The target was a KOW domain-containing protein from a marine sediment metagenome, and the sequence used may represent a single domain of it.

Target sequence: MLEIAPASEFKLRPGMLVLGKVNHTQVPGKISRITRGEVVVDFSGTGYGFTKAMRRRNLQVVLTRKARII

The site spanned several strands and loops and was strongly basic. Lys21, Arg33 and Lys52 lay in strands, as did the acidic Glu38 and the hydrophobic Val40, while Arg36 and the run of Arg55, Arg56 and Arg57 lay in loops. The binder was an antibody Fv.

Starting design: VH: EVQLVESGPGLVQPSQSLSITCTVSGFSLTNYIVHWVRQSPGKGLEWLGVIDSDGDTDYNAAFISRLSITKDNSKSQVFFKMNSLQPNDTAVYYCDRFDPFREEEVYWGQGTLVTVSA VL: DVLMTQSPLSLPVSLGDQASISCRSSQTFLEDDGSIYLEWYLQKPGQSPKLLIYKASNRKYGVPDRFSGSGSGTDFTLKISRVEAEDLGVYYCFQADEETFTFGGGTKLEIK

Co-folded model of the target and the binder:
């Protein structure tokens, strides 16, 4: 059971687990970098095998104990 | 090598629409975000809008009522359309791409001059 | 919603002078990593804009060390310690945050 929240509610950091909107589908990935209003998300561990530059608005943070300490 | 090349009509009559194509090479539009910027004598550089890797867009509020950005990933092309041009829309129009993997790189097209006759 | 105000609008200099260009934002902004995504561009006549400074103070590779950026909060400065002919053109500050992208109005660096 995944609990998620909009990325806008968080200070994003590399290593955070997210769901990213890819081809109209929510795909799990991990933030690798954030810079200049762009979030680089690595989806390679999900069978998609790629990394994308994404906007924060297209991301949901997967709630973990570490994510909730913010 | 990353390249962006703008192709536009050059001259546009008042009240008509502007269509510009940004053809990219050396990267995939499915993985990167493309911005549009113009430079005019009266206002200098202005950010116009963005299309992200998934195709979602945002526009400068001053242009949102008349601007549309779309793309065709398989053709490596981004399409810029702006309606209801007036003489003060005369400008050089650019597409650009930031490299979020290397913070010091922004790739610009050469720009295309669009003149709206007075 | 963010306004970027540059001053001066025109900066006439002699070659070899110091030049100082100011950029003020209407809002304080920080990226999630604590960085300030404030950039400085030079546009020479007939060319596309060229990035000089990123993250307020970092020179892009290949930019001469006579260029320096500084500032924090809402106030940012680009300095050129010894102006050369190749430095002439229009300078723009630019900020990006998650939902806004805004250029300053520009500063024309020109020979007296």
């Amino acid at each position: 059971m995944l609990e998620i929240a909009p990325a806008s509610e968080f200070k994003l950091r590399p290593g955070m687990l997210v769901l990213g909107k890819v081809n109209h589908t929510q795909v799990p990935g991990k933030i690798s970098r954030i810079t200049r209003g762009e979030v680089v998300v690595d989806f390679s561990g999900t069978g998609y095998g790629f990394t994308k530059a994404m906007r924060r608005r297209n991301l949901q943070v997967v709630l973990t104990r570490k994510a909730r300490i913010i | 090598e990353v390249q962006l090349v703008e192709s536009g009509p050059g001259l546009v009559q008042p009240s008509q629409s502007l269509s510009i194509t940004c053809t990219v090479s050396g990267f995939s539009l499915t993985n990167y975000i493309v911005h549009w910027v113009r430079q005019s004598p009266g206002k200098g550089l202005e950010w116009l809008g963005v299309i992200d890797s998934d195709g979602d867009t945002d526009y400068n509020a001053a242009f949102i009522s008349r601007l549309s950005i779309t793309k065709d990933n398989s053709k490596s092309q981004v399409f810029f359309k702006m309606n209801s041009l007036q003489p003060n829309d005369t400008a050089v129009y650019y597409c650009d791409r930031f490299d979020p993997f290397r913070e010091e790189e922004v790739y610009w097209g050469q720009g295309t001059l669009v003149t709206v006759s007075a | 919603d963010v306004l970027m105000t540059q001053s001066p609008l025109s900066l006439p200099v002699s070659l070899g002078d110091q030049a100082s260009i100011s950029c003020r934002s209407s809002q304080t902004f920080l990226e999630d990593d604590g960085s300030i995504y404030l950039e400085w561009y030079l546009q020479k006549p007939g060319q596309s804009p060229k990035l000089l400074i990123y993250k307020a103070s970092n020179r892009k590779y290949g930019v001469p060390d006579r260029f320096s950026g500084s500032g924090s909060g809402t106030d940012f400065t680009l300095k050129i310690s010894r102006v050369e002919a190749e430095d002439l053109g229009v300078y723009y500050c630019f900020q990006a945050d998650e939902e806004t992208f805004t250029f300053g109005g520009g500063t024309k660096l020109e020979i007296k």

All structures and effects on binding described here came from a model's predictions, and none was measured. Binder residues carry H: or L: for the heavy or light chain and are numbered sequentially along each chain; target residues have no prefix. Each variant was compared with the parent sequence, meaning the best design up to that point.

## Variant 1

Per the model, H:Ile33Ser, H:Asp56Trp and L:Phe94Leu together probably impaired recognition of the target. In CDR-H1, the isoleucine had rested against Glu38 and Arg55, whereas serine only hydrogen-bonded to Glu38. In CDR-H2, tryptophan gave up the aspartate's salt bridge to Lys21 and merely grazed Asn58. In CDR-L3, leucine kept little of the phenylalanine's contact with Arg36. Any of these losses could have mattered, and the starting design remained the parent sequence.

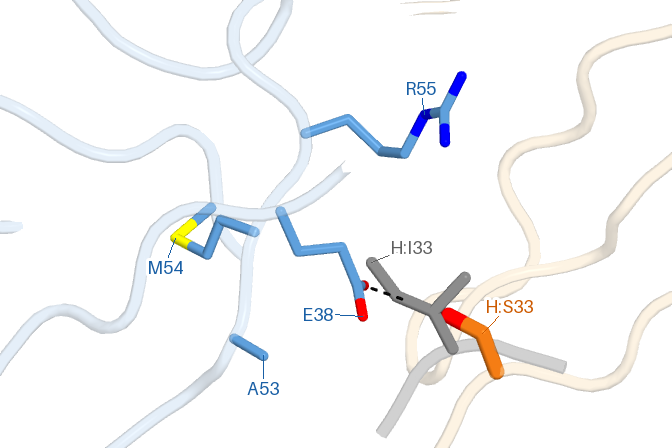
H:Ile33Ser beside Glu38, Ala53, Met54 and Arg55, with the old side chain gray, the new one orange and target residues blue. These views use one predicted model apiece and draw its polar contacts as dashes; the description keeps to bonds found in a majority of the models.

## Variant 2

For H:Glu103Asn, the predicted effect on binding was negligible. The CDR-H3 glutamate had lain against Arg33 and Thr35 and formed a salt bridge with Arg33. The shorter, neutral asparagine kept only the packing with Arg33, while H:Asp54 gained a salt bridge to Lys21. The original charge pair therefore seemed dispensable or easily offset. The replacement was not kept.

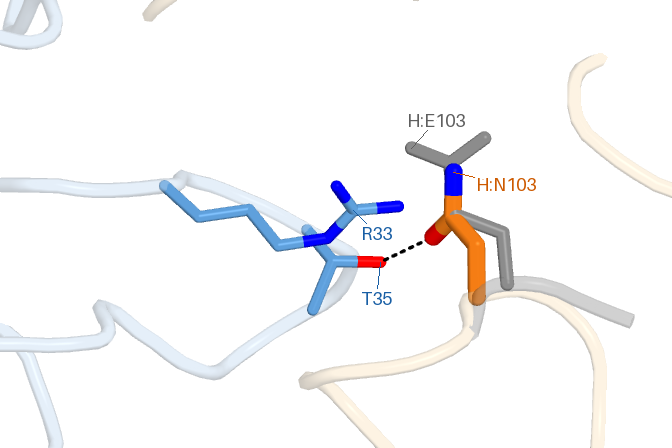
H:Glu103Asn with target residues Arg33 and Thr35.

## Variant 3

H:Thr30Pro appeared inconsequential for predicted binding. This CDR-H1 position hydrogen-bonded to Lys52 through its backbone, and proline preserved that bond, which probably explained the tolerance. H:Asn31 also settled against Lys52, without evident benefit. The parent sequence kept its threonine.

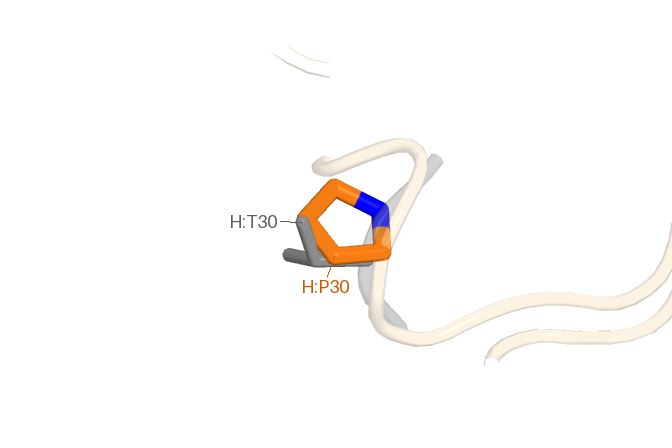
H:Thr30Pro, with no target residue near enough to be drawn.

## Variant 4

With H:Asp54Leu and H:Phe101Ser, predicted binding was weaker than for the parent sequence. The model could not place this variant reliably, so its contacts were unknown. The CDR-H2 aspartate had hydrogen-bonded to the Asn23 backbone, which a leucine side chain cannot do. The CDR-H3 phenylalanine had covered Val40 and Thr51 while its backbone bonded to Arg33, and serine offered far less nonpolar surface. Neither replacement was kept.

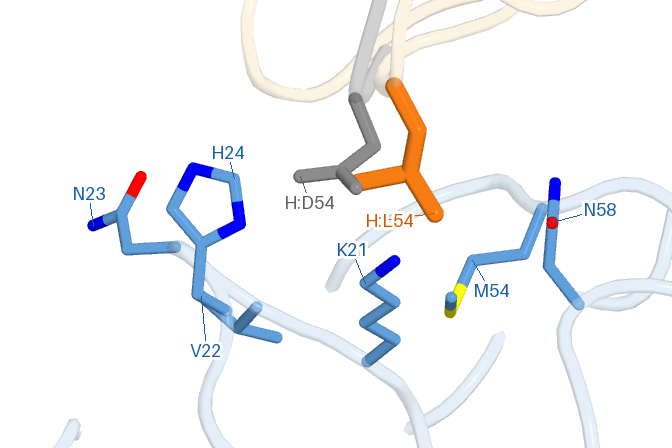
H:Asp54Leu with Lys21, Val22, Asn23, His24, Met54 and Asn58 of the target.

## Variant 5

When L:Gly34Asp was made, the model expected better binding. The CDR-L1 glycine had made no lasting contact, whereas the aspartate formed a salt bridge with Lys11. Elsewhere, H:Asp54 paired with Lys52 as H:Thr30 lost its bond to that lysine. Adding a carboxylate near an unpartnered positive charge plausibly accounted for the gain, and this variant became the parent sequence.

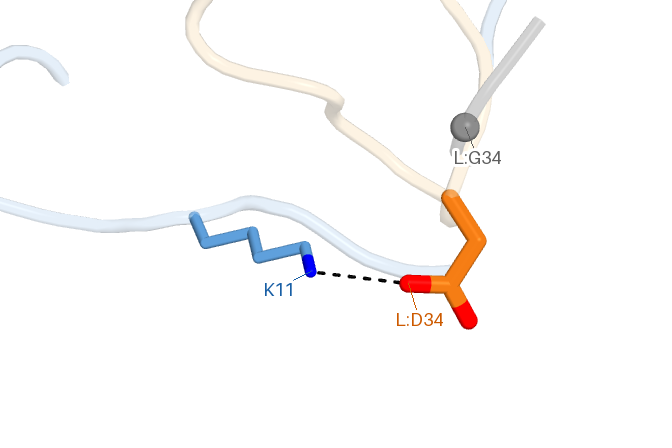
L:Gly34Asp and the target's Lys11.

## Variant 6

According to the model, H:Pro100Leu and H:Phe101Lys together probably enhanced recognition. The CDR-H3 proline had lain against Glu38 and Ala53. Leucine lay against Val40 and Ala53 and kept the backbone hydrogen bond to Arg33. Lysine gave up the phenylalanine's contact with Val40 but bonded to Arg33 through its own backbone.

CDR-H1 also engaged more closely, with H:Asn31 making a backbone-to-backbone bond to Ala53 and H:Thr30 regaining Lys52, although H:Ser53 and H:Asp54 lost their bonds to that lysine. The gain may have come from this reseating of the loops, and could not be assigned to either replacement. Both were carried forward.

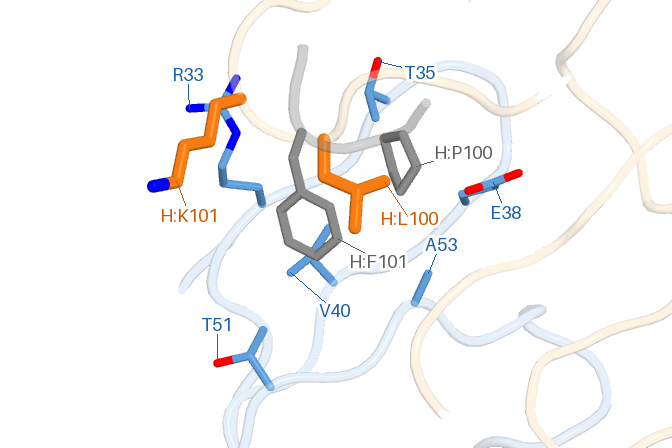
H:Pro100Leu and H:Phe101Lys with Arg33, Thr35, Glu38, Val40, Thr51 and Ala53.

## Variant 7

The prediction for H:Leu100Val was essentially no change in binding. Valine no longer reached Ala53, but it retained the contact with Val40 and the backbone bond to Arg33, and H:Glu103 gained a salt bridge to that arginine. Either aliphatic side chain seemed adequate beside the hydrophobic Val40. Leucine stayed in the parent sequence.

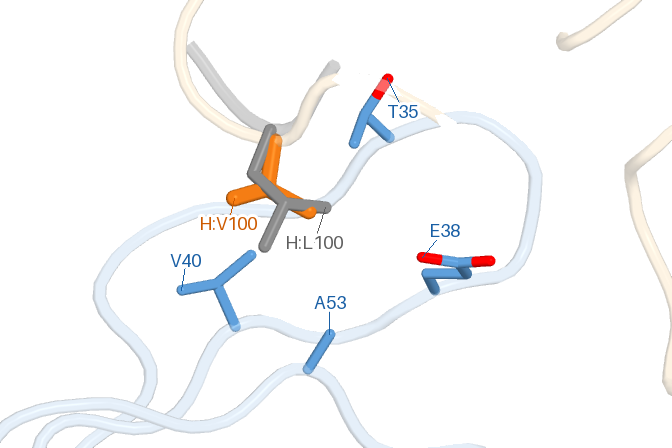
H:Leu100Val with Thr35, Glu38, Val40 and Ala53 of the target.

## Variant 8

H:Asp52Tyr combined with L:Leu30Lys appeared highly detrimental to predicted binding, and no dependable complex emerged. The CDR-H2 aspartate had formed a salt bridge with Arg55 and a hydrogen bond with Asn58, and the CDR-L1 leucine had leaned on Arg56. The pair removed a negative charge near one arginine and put a positive charge near the next, so poorer charge complementarity was a likely cause, perhaps with crowding by the tyrosine. Both were discarded.

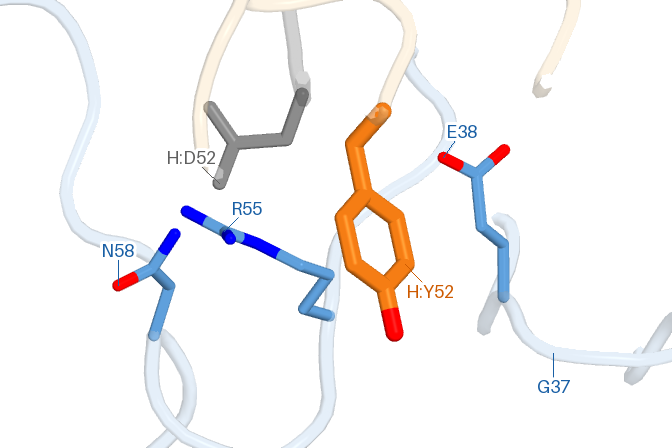
H:Asp52Tyr with Gly37, Glu38, Arg55 and Asn58.

## Variant 9

With L:Asp33Ser, computed binding fell far below that of the parent sequence. The CDR-L1 aspartate had made a backbone-to-backbone hydrogen bond with Leu12 and lain against Pro14, while serine made no persistent contact. Its neighbors loosened too: L:Asp32 lost its hold on Leu12, though it gained a salt bridge to Lys11, and L:Leu30 left Arg56. Serine has the same backbone groups, so the aspartate side chain presumably helped position the loop. The aspartate was retained.

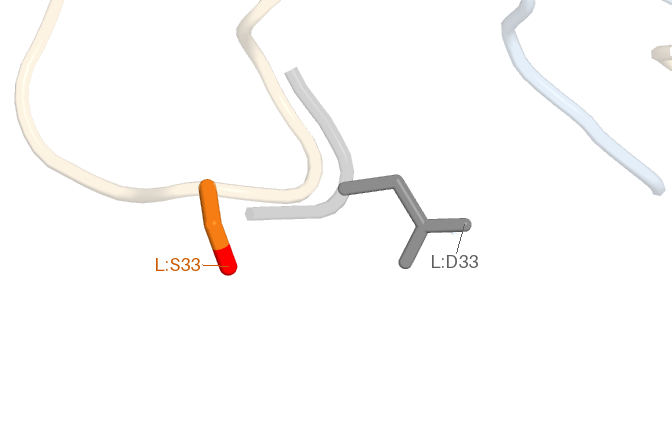
L:Asp33Ser, with the old binder laid onto the new pose and no target residue close enough to draw.

## Variant 10

When H:Thr57Leu, H:Phe98Ile and L:Asp32Glu were made together, the model expected poorer binding. Leucine in CDR-H2 gained a backbone bond to Arg57, which threonine had only brushed. Isoleucine in CDR-H3 met Arg36 and Glu38, as phenylalanine had. The longer glutamate in CDR-L1 kept the salt bridge to Arg56 but lost the aspartate's hydrogen bond to the Leu12 backbone and its packing with Leu12 and Ile34.

This suggested that reach mattered as well as charge at L:32, although the replacement was not isolated and heavy-chain bonds to Asn23, Arg33 and Arg36 also changed. None of the three was kept.

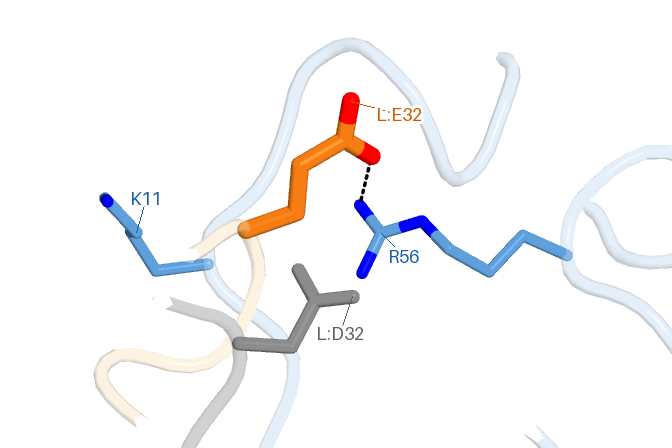
L:Asp32Glu with Lys11 and Arg56, the old binder laid onto the new pose.

## Variant 11

Per the model, H:Asp58Ser, H:Asp99His and L:Phe101Tyr together probably improved recognition. Serine in CDR-H2 exchanged the aspartate's salt bridges with Arg55 and Arg57 for hydrogen bonds to the same residues. Histidine in CDR-H3, like the aspartate before it, only skimmed Thr35 and Arg36. In CDR-L3, phenylalanine had scarcely met Arg36 and Gly37, but tyrosine hydrogen-bonded to the Arg36 backbone.

The added hydroxyl was a plausible contributor, though it was not tested alone. The gain came despite two fewer acidic residues and the loss of both the L:Asp34 salt bridge to Lys11 and the H:Lys101 backbone bond to Arg33. All three replacements entered the parent sequence.

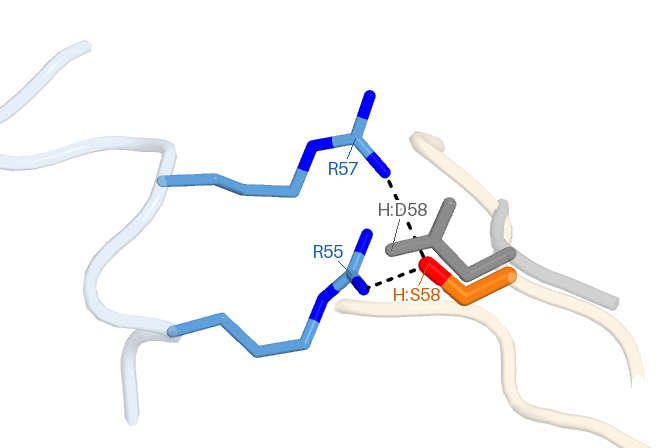
H:Asp58Ser with the target's Arg55 and Arg57.

## Variant 12

For L:Tyr37Asp with L:Glu39Asn, the predicted effect on binding was severely detrimental, and the model found no convincing placement. Both CDR-L1 residues had engaged Arg36. The tyrosine had lain along it and Thr35 while hydrogen-bonding to the Ile34 backbone, and the glutamate had supplied a salt bridge. A new carboxylate at L:37 apparently could not make up for losing the ring and the original charge pair. The parent sequence was unchanged.

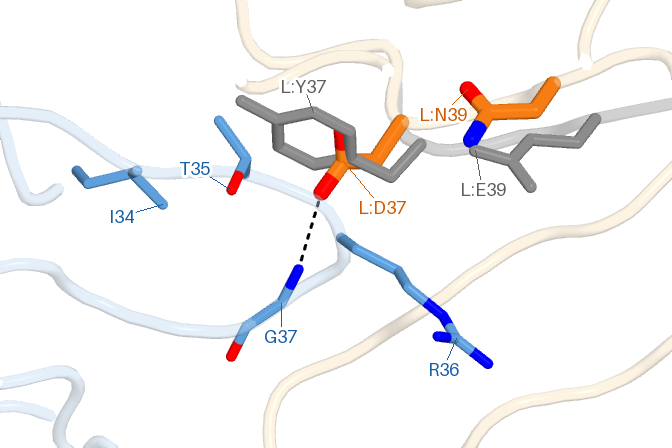
L:Tyr37Asp and L:Glu39Asn with Ile34, Thr35, Arg36 and Gly37.

## Variant 13

H:Asp52Gln appeared strongly detrimental to predicted binding. Glutamine still touched Arg55 and found a hydrogen bond to Glu38, but the salt bridge to Arg55 and the bond to Asn58 disappeared. CDR-H1 also lost its backbone bonds to Lys52 and Ala53. Taken with the earlier tyrosine variant, this single replacement suggested that H:52 needed a short, negatively charged side chain. It was not kept.

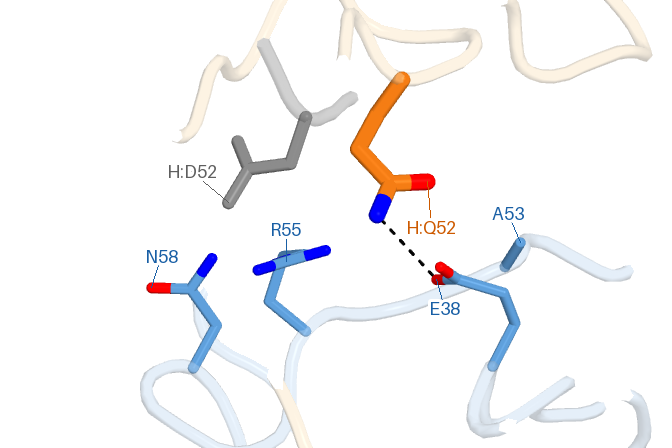
H:Asp52Gln with Glu38, Ala53, Arg55 and Asn58.

## Variant 14

With H:Tyr32Gly and L:Tyr37Phe, predicted binding was much weaker than for the parent sequence, and the binder's position was too uncertain to read contacts from. Phenylalanine kept the ring at L:37 but lacked the hydroxyl for bonding to the Ile34 backbone. H:Tyr32 had made only glancing contact with Ala53, yet glycine could have loosened CDR-H1. The two effects could not be separated, and both tyrosines stayed.

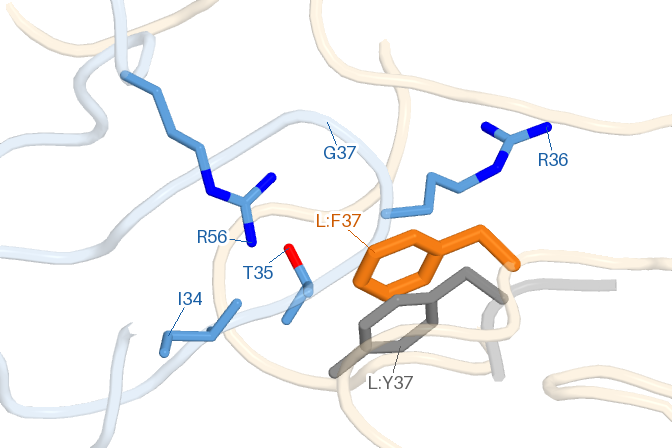
L:Tyr37Phe with Ile34, Thr35, Arg36, Gly37 and Arg56.

## Variant 15

When H:Asp54Gly, L:Asp33Asn and L:Tyr101Phe were combined, the model expected far poorer binding and gave no trustworthy arrangement of the complex. Glycine removed the carboxylate that had engaged Lys21 and the Asn23 backbone. Asparagine neutralized the position beside Leu12 and Pro14, and phenylalanine removed the hydroxyl directed at Arg36. Three separate parts of the interface were altered at once, so no single cause could be named. All three were discarded.

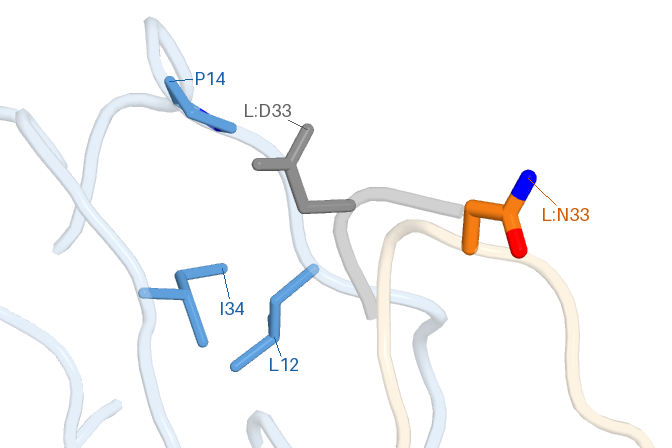
L:Asp33Asn with Leu12, Pro14 and Ile34, the variant laid onto the earlier design's pose.

## Variant 16

According to the model, H:Glu105Asp with L:Tyr37Ser probably impaired recognition severely. The CDR-H3 glutamate had been only marginally in contact with Arg36, and aspartate lost even that. Serine kept none of the tyrosine's contacts with Ile34, Thr35 and Arg36, presumably because its hydroxyl lacked the reach. L:Leu30 left Arg56 and L:Asp32 lost its bond to Leu12, and a new salt bridge from L:Glu98 to Arg56 did not compensate. The tyrosine was the likelier cause, and neither replacement was kept.

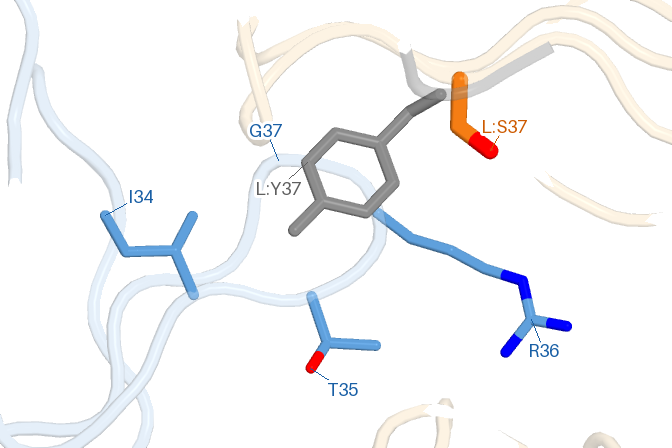
L:Tyr37Ser with Ile34, Thr35, Arg36 and Gly37.

## Variant 17

For H:Ile33Pro, the predicted effect on binding was detrimental. Isoleucine had spanned Glu38, Ala53, Met54 and Arg55, whereas the compact proline reached only Glu38 and Ala53. As with the earlier serine, contact with Arg55 was lost, suggesting that the position needed a larger nonpolar side chain to fill the space. Isoleucine remained.

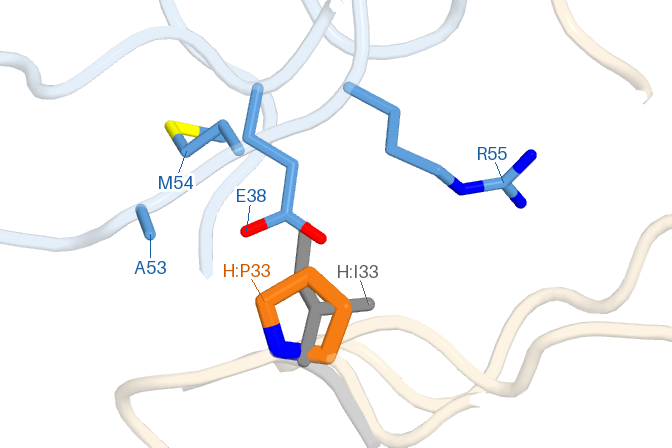
H:Ile33Pro with Glu38, Ala53, Met54 and Arg55.

## Variant 18

H:Asn31Tyr with H:Phe98Glu appeared very detrimental to predicted binding. Tyrosine in CDR-H1 kept the backbone bond to Ala53 and added contact with Phe50. Glutamate occupied the phenylalanine's place against Arg36 and Glu38 and formed a salt bridge with the arginine, but it also brought its negative charge close to Glu38. That repulsion may have outweighed the new pairing, although backbone bonds from H:Thr30 to Lys52 and from H:Glu103 to Arg36 were lost as well. Neither replacement was kept.

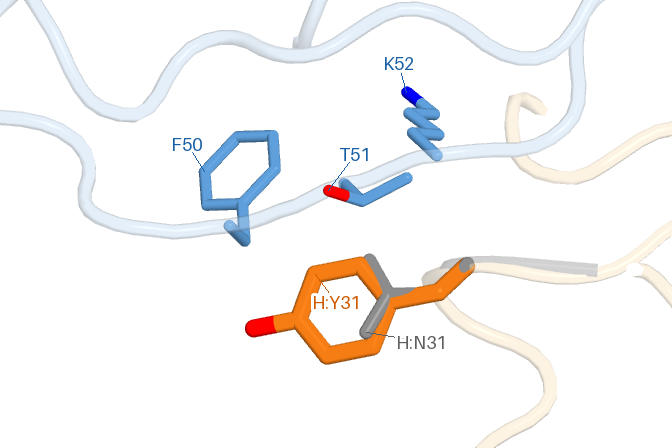
H:Asn31Tyr with Phe50, Thr51 and Lys52.

## The final design and the target's preferences

The best design was variant 11, which carried H:Asp58Ser, H:Asp99His, H:Pro100Leu, H:Phe101Lys, L:Gly34Asp and L:Phe101Tyr. Its predicted binding was far better than that of the starting design, with moderate confidence in the modelled interface.

Final design: VH: EVQLVESGPGLVQPSQSLSITCTVSGFSLTNYIVHWVRQSPGKGLEWLGVIDSDGDTSYNAAFISRLSITKDNSKSQVFFKMNSLQPNDTAVYYCDRFHLKREEEVYWGQGTLVTVSA VL: DVLMTQSPLSLPVSLGDQASISCRSSQTFLEDDDSIYLEWYLQKPGQSPKLLIYKASNRKYGVPDRFSGSGSGTDFTLKISRVEAEDLGVYYCFQADEETYTFGGGTKLEIK

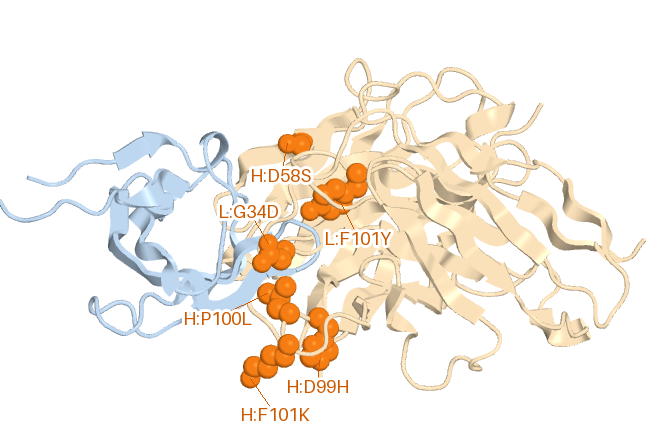
The whole final complex, with the target pale blue, the binder pale orange and side chains that differ from the start as orange spheres.

The predictions favored acidic side chains at particular places on this basic site. Single replacements gave the clearest support to H:Asp52, facing Arg55 and Asn58, and L:Asp33, beside Leu12 and Pro14. They also favored aspartate at L:34, though its salt bridge to Lys11 did not persist. Combined replacements pointed less firmly to H:Asp54 near Lys21 and Asn23, L:Asp32 between Leu12 and Arg56, and L:Glu39 at Arg36. Charge seemed optional at H:58 and H:103.

The predictions also favored tyrosines at L:37 and L:101, bonding to the backbone of Ile34 and Arg36, although neither was tested alone. Nonpolar packing was best supplied by isoleucine at H:33, leucine or valine at H:100 against Val40, and probably phenylalanine at H:98. They argued against neutralizing H:Asp52 or L:Asp33 and against shrinking H:Ile33, and, more tentatively, against replacing L:Tyr37, placing a positive charge beside Arg56, or adding a carboxylate next to Glu38.